# Mutational analysis of a minibinder against sorting nexin-15

Target, sorting nexin-15: MSRQAKDDFLRHYTVSDPRTHPKGYTEYKVTAQFISKKDPEDVKEVVVWKRYSDFHKLHGDLAYTHRNLFRRLEEFPAFPRAQVFGRFEASVIEERRKGAEDLLRFTVHIPALNNSPQLKEFFRGGEVTRPSEASRDLHILPPPLIPTPLPTPPGSSLTSDLWQ

Starting binder: GEEELIKEFLDEDNEEALRLFRKILRFFRRLFRRLRKRGLSKEEIFRIFKREARKFAKSSRDYRMFLRFLKRWIKRQ

Structure prediction before any mutation:
Amino acid sequence: MSRQAKDDFLRHYTVSDPRTHPKGYTEYKVTAQFISKKDPEDVKEVVVWKRYSDFHKLHGDLAYTHRNLFRRLEEFPAFPRAQVFGRFEASVIEERRKGAEDLLRFTVHIPALNNSPQLKEFFRGGEVTRPSEASRDLHILPPPLIPTPLPTPPGSSLTSDLWQ
Amino acid sequence: GEEELIKEFLDEDNEEALRLFRKILRFFRRLFRRLRKRGLSKEEIFRIFKREARKFAKSSRDYRMFLRFLKRWIKRQ
């Protein structure tokens, strides 16, 4: 990837809004916010919905990359272990949300992880939007624990341009 | 087969979860064999399984899902 195009954006990750997928598993809203260094009002968001196993795989892939490059395993963030029971407990859902968010935020300052093919693939097909001022004020309503309907329709995506 | 039931229940597609659940299922498989050898019907065995399942699944949602799995699993035996 071009160094200069890539370095023009600050990245900020959030993991939020856990919901129950129709198949019964918890899904999380994963938001990658890109803020132009040249024009801070130029903010784009990429949104994907991901489940625990997606984060577990990403964590393993990034841990492998990190170990091979830095040989300092104690600095890589831990991630919640797989569970047979308890996955519907609010504390487990929150622990997994925080672990996923910590993982993504860790990548921001490590170019080998931030630019990894695995992280790019994780966001493939994400909806690209421009946030409103209302979105920035942090919606305080609690996330629904069991949303039944699927979320918003797909919009046009520029995901590959943001990751180039 | 049994593997499909396990993956449907776990809803966590990874080897660690599968390994953990197979240990739990080994307990229920041994119990099933013992109780069948003593002449209990599948219905009587399921009643016992309900009591044992509470030791593993504490929340009501986990318990209901685990019982659904065990009921289907017993039918296949």

All structures and effects on binding described here are computational predictions, and none was measured.

## 1. Binder positions 9 and 16

Phenylalanine 9 to histidine with glutamate 16 to arginine: predicted binding deteriorated relative to the starting design. In the first helix, Phe9 had rested against target Phe85, with a backbone hydrogen bond to Arg87. In the second, Glu16 had contacted target Ala82. The mutant could not be docked reliably, and neither mutation could be singled out.

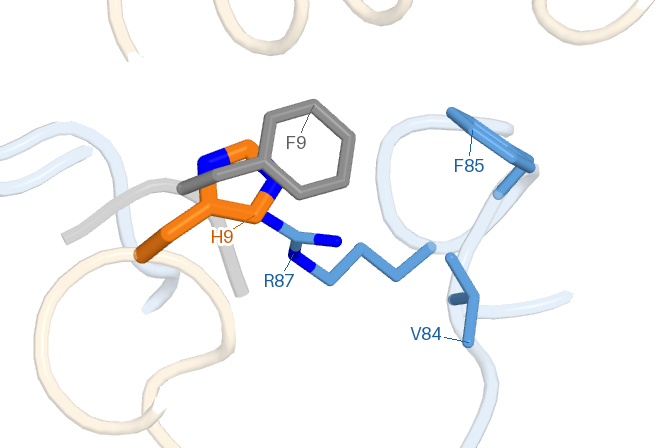
Phenylalanine 9 to histidine near target Val84, Phe85 and Arg87, with the old side chain gray, the new one orange and target residues blue. Here and below, any dashes link polar atoms that lie close in one sampled model; a bond that most other predictions lack is treated as absent in the text.

## 2. Binder positions 16 and 66

For the mutant combining glutamate 16 to tryptophan and phenylalanine 66 to lysine, binding was expected to be much weaker than the starting design's. No dependable complex emerged. Phe66, in the fourth helix, had lain against target Phe85, and a charged lysine plausibly suited that aromatic neighbor poorly, although the bulky Trp16 may also have contributed.

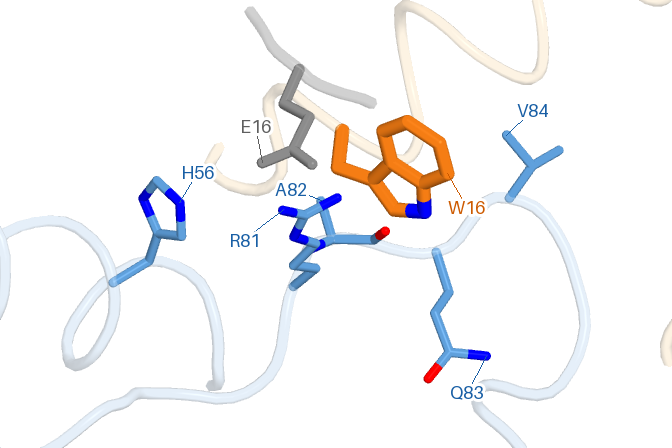
Glutamate 16 to tryptophan, overlaid on the earlier pose, with target His56 and Arg81 to Val84.

## 3. Binder positions 9, 13 and 16

Swapping phenylalanine 9 to leucine, aspartate 13 to leucine and glutamate 16 to methionine gave a weaker predicted binder than the starting design. The mutations removed the ring beside target Phe85, a loop carboxylate that grazed target Arg51 and Ser53, and the carboxylate near target Ala82. The mutant's placement was too uncertain to show which loss mattered.

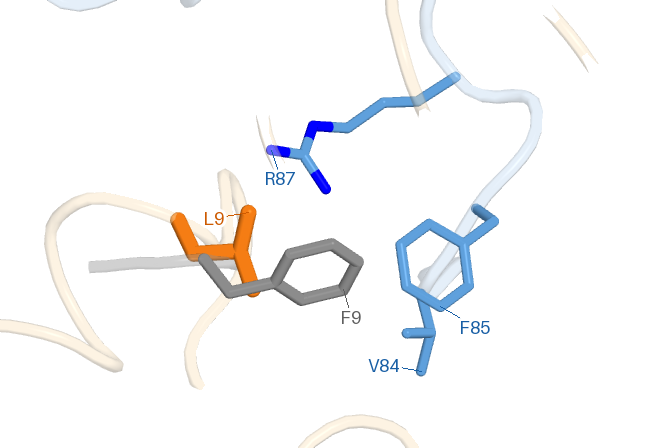
Phenylalanine 9 to leucine near target Val84, Phe85 and Arg87.

## 4. Binder positions 20 and 24

Leucine 20 to phenylalanine and isoleucine 24 to glutamine, both in the second helix, lowered predicted binding against the starting design. Leu20 had only skimmed target Ala82 and Val84, whereas Ile24 had sat against Val84 and Phe85. No reliable pose was obtained, but a polar amide may have been a poor partner for that hydrophobic pair.

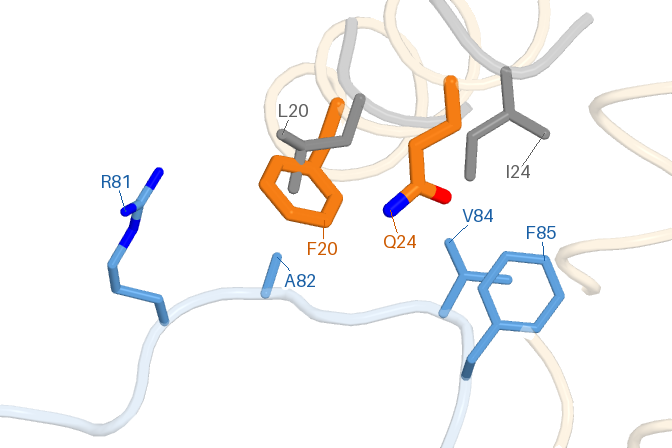
Isoleucine 24 to glutamine and leucine 20 to phenylalanine near target Arg81, Ala82, Val84 and Phe85.

## 5. Binder positions 11 and 12

In the computational screen, aspartate 11 to methionine with glutamate 12 to aspartate was predicted to strengthen binding over the starting design. In the binder's first loop, Asp11 had formed a salt bridge with target Arg51 and a hydrogen bond to the Tyr25 backbone. Met11 gave these up and lay along target Lys23, Gly24 and Tyr25, keeping the backbone hydrogen bond to Arg51.

Glu12 had contacted target Tyr52 and paired with Arg96, but the shorter Asp12 took over the salt bridge to Arg51. The pair thus appeared to add nonpolar contact while keeping that arginine satisfied. Binder Glu16 also gained a hydrogen bond to target His56. Both mutations were carried forward.

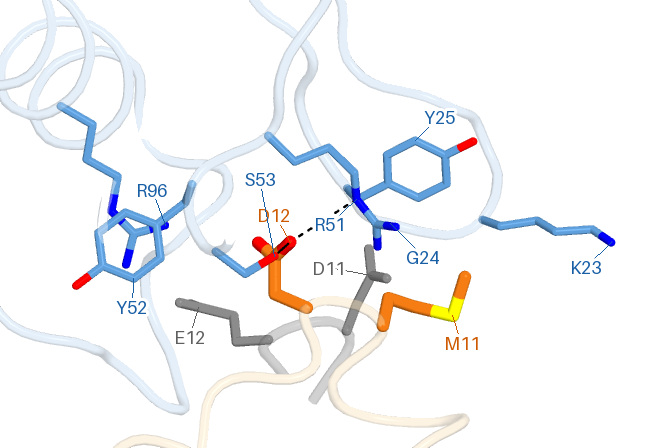
Aspartate 11 to methionine and glutamate 12 to aspartate near target Lys23 to Tyr25, Arg51 to Ser53 and Arg96.

## 6. Binder positions 12 and 62

Aspartate 12 to phenylalanine with aspartate 62 to methionine: predicted binding deteriorated sharply from the best design so far. The mutant had no trustworthy pose. Phe12 could not replace the salt bridge to target Arg51, nor was Met62 suited to the hydrogen bond from the fourth helix to the target Gly86 backbone. These losses probably outweighed any relief of repulsion between Asp62 and target Glu89.

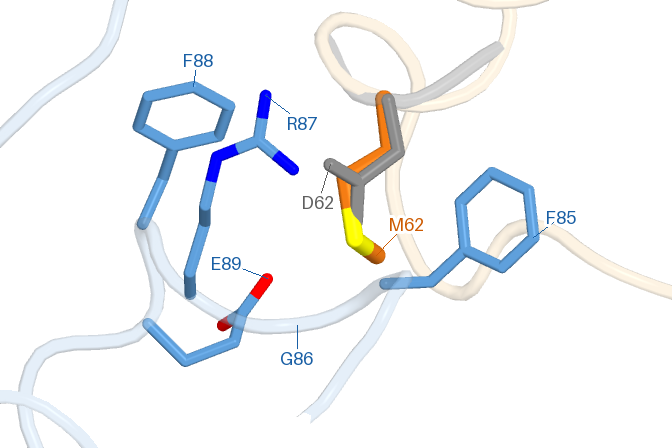
Aspartate 62 to methionine, overlaid on the earlier pose, with target Phe85 to Glu89.

## 7. Binder positions 12, 17 and 66

For aspartate 12 to glutamate, alanine 17 to valine and phenylalanine 66 to leucine together, expected binding was weaker than for the best design so far. Glu12 kept the charge but lost the salt bridge to target Arg51, suggesting that length mattered. Val17 made firmer contact with target Ala82 and Val84, and Leu66 still met Phe85. However, binder Phe9 and Phe56 came away from target Phe85, and binder Met11 from target Tyr25.

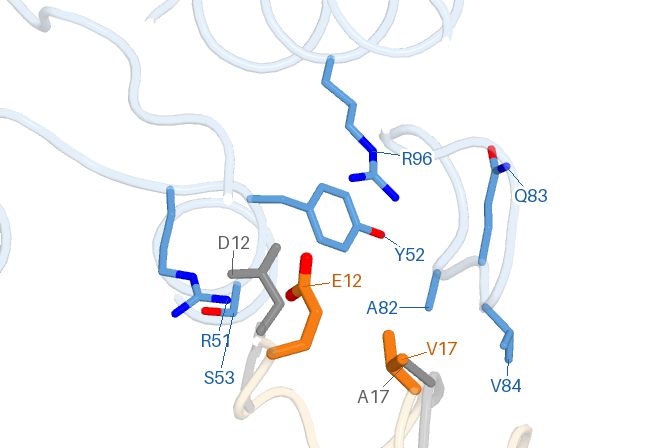
Aspartate 12 to glutamate and alanine 17 to valine near target Arg51 to Ser53, Ala82 to Val84 and Arg96.

## 8. Binder positions 21 and 47

Swapping phenylalanine 21 to methionine and arginine 47 to glutamate gave a stronger predicted binder than the best design so far. Met21 preserved the second helix's contact with target Val84, while position 47, in the third helix, made no lasting target contact with either side chain. Binder Leu10 gained a backbone hydrogen bond to target Arg87 and binder Glu16 bonded to the target Ala82 backbone, although Met11 lost contact with target Tyr25. The flexible methionine may have let the binder settle differently, but its effect was not isolated. Both mutations were retained.

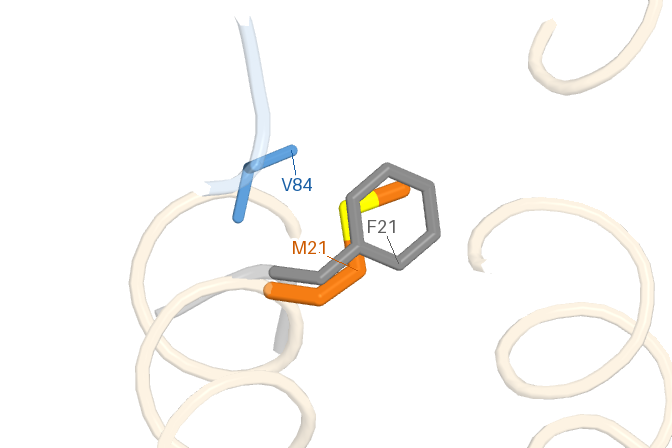
Phenylalanine 21 to methionine beside target Val84.

## 9. Binder positions 12, 56 and 61

Aspartate 12 to glutamine, phenylalanine 56 to tyrosine and arginine 61 to tyrosine sent predicted binding far below that of the best design so far. Asp12 had been bridging to target Arg51 and hydrogen bonding to Ser53, and the neutral Gln12 did neither, a plausible cause. Tyr56 and Tyr61 maintained contact with target Phe85 and Phe88, respectively. Binder Glu16 lost its bond to target Ala82, and binder Met65 left target Phe88.

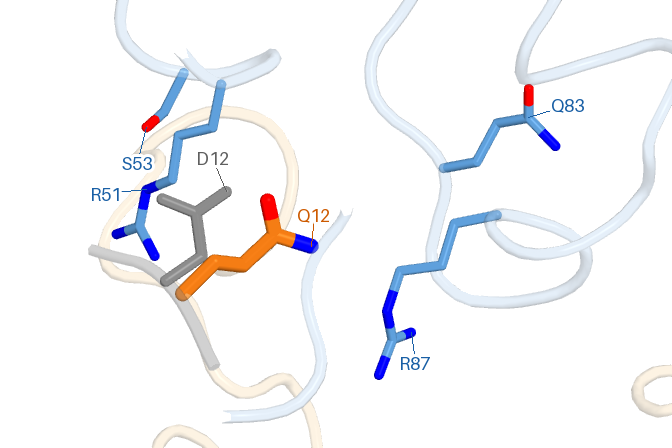
Aspartate 12 to glutamine near target Arg51, Ser53, Gln83 and Arg87.

## 10. Binder positions 8, 14 and 56

In the screen, glutamate 8 to aspartate, asparagine 14 to valine and phenylalanine 56 to arginine were together predicted to strengthen binding over the best design so far. Position 8 had no steady target contact before or after. Val14, in the first loop, stayed against target Ser53 and His56 without asparagine's hydrogen bond to the latter. Arg56, in the third helix, still met target Phe85, as arginine's long chain and flat cationic group can lie against a ring.

Binder Lys58 gained contact with target Phe85 and Gly86, and binder Arg61 hydrogen bonded to the target Gly24 backbone. These gains may have offset the loss of the Asp12 bond to target Ser53 and of the Phe9 and Ala57 contacts with target Phe85. All three mutations were carried forward.

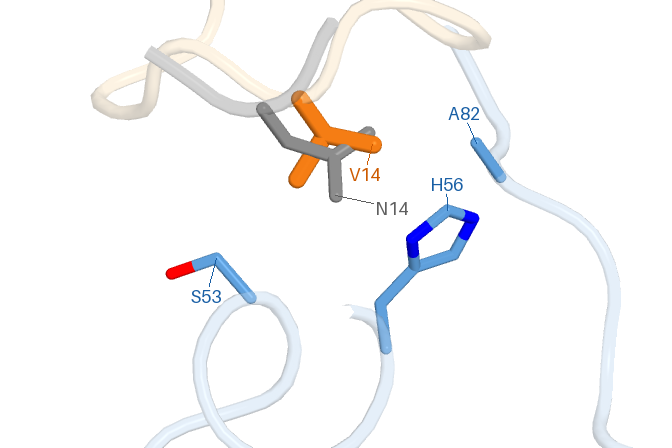
Asparagine 14 to valine near target Ser53, His56 and Ala82.

## 11. Binder positions 9, 10 and 16

Phenylalanine 9 to leucine, leucine 10 to alanine and glutamate 16 to asparagine: predicted binding deteriorated greatly from the best design so far. No reliable complex was found. Phe9 and Leu10 had both covered target Val84, which smaller side chains would probably do less well. Glu16 by now formed a salt bridge with target Arg81 and hydrogen bonds to His56 and the Ala82 backbone, a network that a shorter, neutral asparagine was unlikely to sustain.

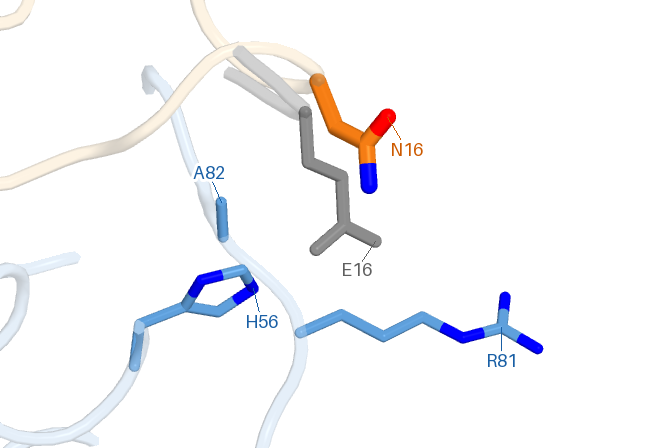
Glutamate 16 to asparagine near target His56, Arg81 and Ala82.

## 12. Binder positions 9, 58 and 61

For phenylalanine 9 to tryptophan, lysine 58 to phenylalanine and arginine 61 to lysine, binding was expected to be much weaker than for the best design so far. Trp9 extended from target Val84 to Phe85 and Arg87, and Phe58 additionally reached target Glu89. Lys61 stayed against target Phe88 but lost the hydrogen bond to Gly24. Binder Glu16 lost its bond to target Ala82, while Asp12 regained one to target Ser53. Broader aromatic contact apparently did not compensate for the lost bonds.

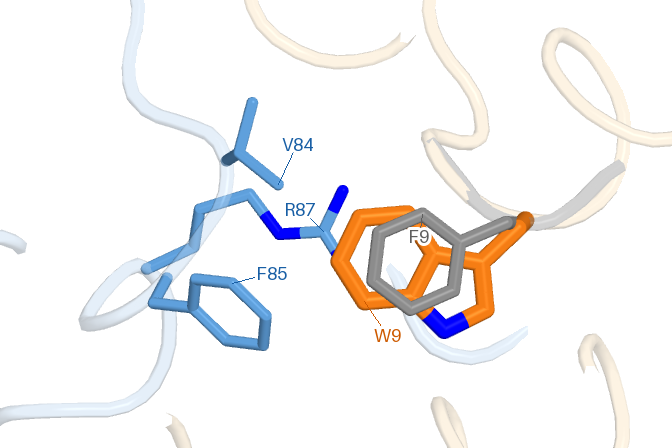
Phenylalanine 9 to tryptophan near target Val84, Phe85 and Arg87.

## 13. Binder positions 56 and 62

Swapping arginine 56 to tryptophan and aspartate 62 to tyrosine gave a far weaker predicted binder than the best design so far. Trp56 remained against target Phe85, and Tyr62 spread along target Phe85 to Phe88, hydrogen bonding to their backbone. Binder Phe9 and Met21 lost target Val84, and Lys58 lost target Phe85, although Phe9 and Ala57 now touched that ring. The bulky residues may have shifted the fit, but the contacts did not clearly explain so large a decline.

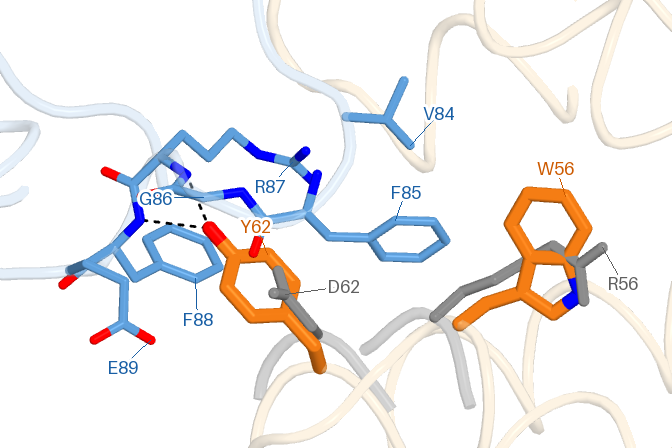
Aspartate 62 to tyrosine and arginine 56 to tryptophan near target Val84 to Glu89.

## 14. Binder positions 9, 56 and 66

Phenylalanine 9 to tyrosine, arginine 56 to histidine and phenylalanine 66 to glutamine brought predicted binding well below that of the best design so far. Tyr9 kept its backbone bond to target Arg87 but no longer covered Val84. His56 and Gln66 still touched target Phe85, whereas binder Lys58 and Asp62 left it. A looser, more polar enclosure of the target's hydrophobic loop was a likely explanation.

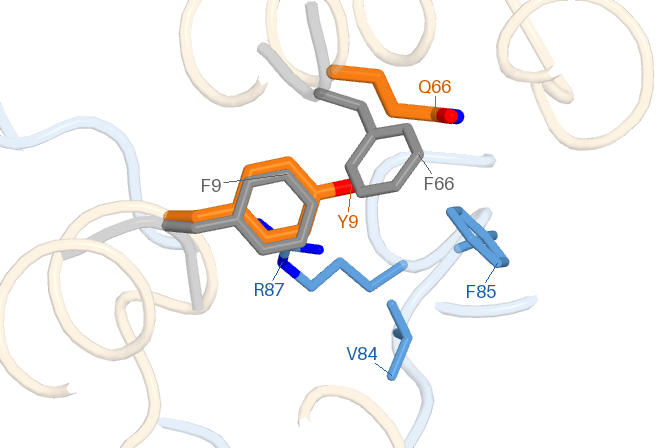
Phenylalanine 9 to tyrosine and phenylalanine 66 to glutamine near target Val84, Phe85 and Arg87.

## 15. Binder positions 9 and 16

In the screen, phenylalanine 9 to tyrosine with glutamate 16 to lysine was predicted to weaken binding severely relative to the best design so far. The mutant's position on the target was unresolved. Lys16 reversed the charge that had paired with target Arg81, probably turning attraction into repulsion, and Tyr9 may again have lost target Val84.

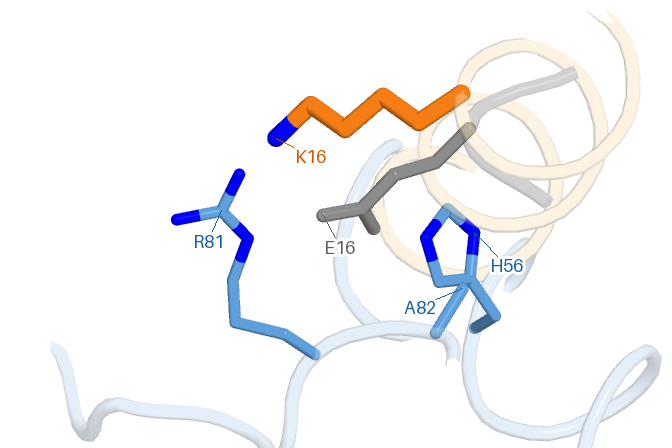
Glutamate 16 to lysine, overlaid on the earlier pose, with target His56, Arg81 and Ala82.

## 16. Binder positions 11 and 56

Methionine 11 to glutamate with arginine 56 to tyrosine: predicted binding deteriorated greatly from the best design so far. Met11 had been lying against target Gly24, Tyr25 and Phe88. Glu11 kept Tyr25 and the Arg51 backbone bond, and reached Arg87 and the Thr26 backbone, but left Gly24 and Phe88, suggesting that this site preferred a nonpolar chain. Tyr56 still met target Phe85. Binder Phe9 shifted from target Val84 to Phe85, while binder Ile24 lost Phe85 and Glu16 lost its bond to target Ala82.

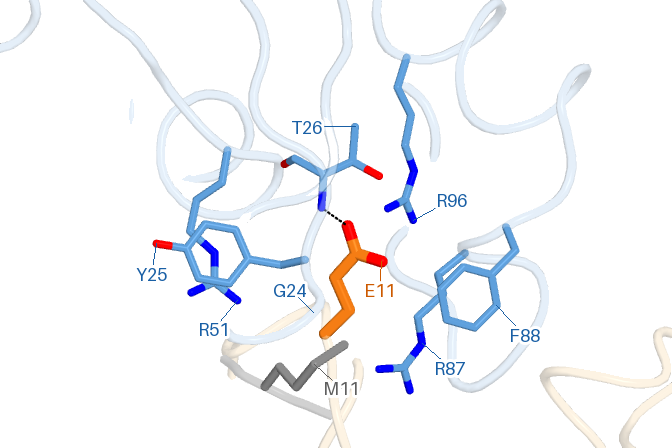
Methionine 11 to glutamate near target Gly24 to Thr26, Arg51, Arg87, Phe88 and Arg96.

## 17. Binder positions 10, 12 and 62

For leucine 10 to tyrosine, aspartate 12 to leucine and aspartate 62 to valine, expected binding was far weaker than for the best design so far. The mutant could not be placed with certainty. Tyr10 may have crowded target Val84, and the side chain of Val62 could not bond to the target Gly86 backbone. Asp12 had been only brushing target Arg51 and Ser53, but its charge may still have helped.

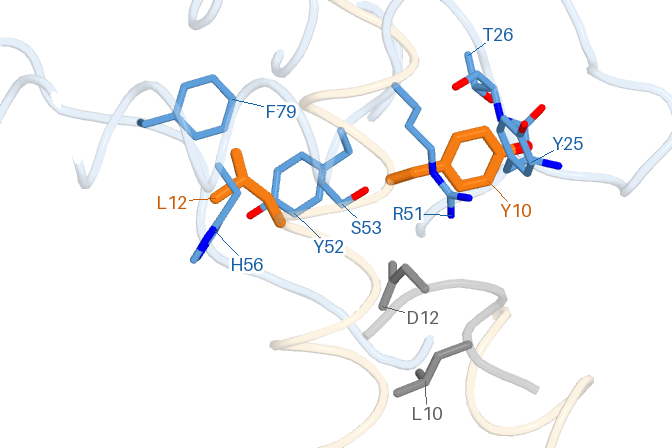
Leucine 10 to tyrosine and aspartate 12 to leucine, overlaid on the earlier pose, near target Tyr25, Thr26, Arg51 to Ser53, His56 and Phe79.

## Final design and target preferences

Mutant 10, which included the mutations from mutants 5 and 8, was the best overall. Its interface was modelled with confidence, and its predicted binding was far stronger than the starting design's.

Final binder: GEEELIKDFLMDDVEEALRLMRKILRFFRRLFRRLRKRGLSKEEIFEIFKREARKRAKSSRDYRMFLRFLKRWIKRQ

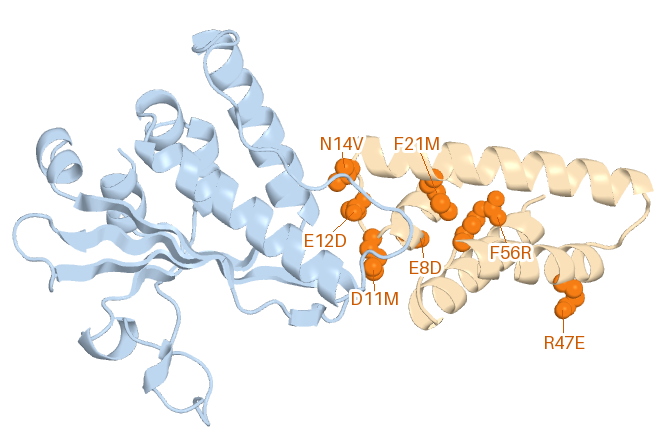
The final complex, with the target pale blue, the binder pale orange and side chains that differ from the start as orange spheres.

The predictions favored a largely nonpolar enclosure of the target loop bearing Val84, Phe85 and Phe88. Binder Phe9, Leu10, Met21 and Ile24 covered Val84, while Ile24, Phe66, Arg56, Lys58 and Asp62 surrounded Phe85. Binder Met11, Arg61 and Met65 met Phe88, with the flexible, nonpolar Met11 also reaching target Gly24 and Tyr25. The compact Val14 sat against target Ser53 and His56.

Around this core, the predictions favored specific polar partners: glutamate at binder position 16 for target His56, Arg81 and Ala82, a short aspartate at 12 near Arg51, aspartate at 62 for the Gly86 backbone and arginine at 61 for the Gly24 backbone. Backbone hydrogen bonds joined binder positions 9 and 10 to target Arg87, and position 11 to Arg51.

Every mutation arrived with others, so individual preferences remained inferences. With that limit, the predictions argued against replacing Phe9, Asp12, Glu16 or Asp62, placing polar residues at 24 or 66, and returning an acid to 11 or an aromatic ring to 56. Larger side chains that simply touched more of the target did not ensure better predicted binding.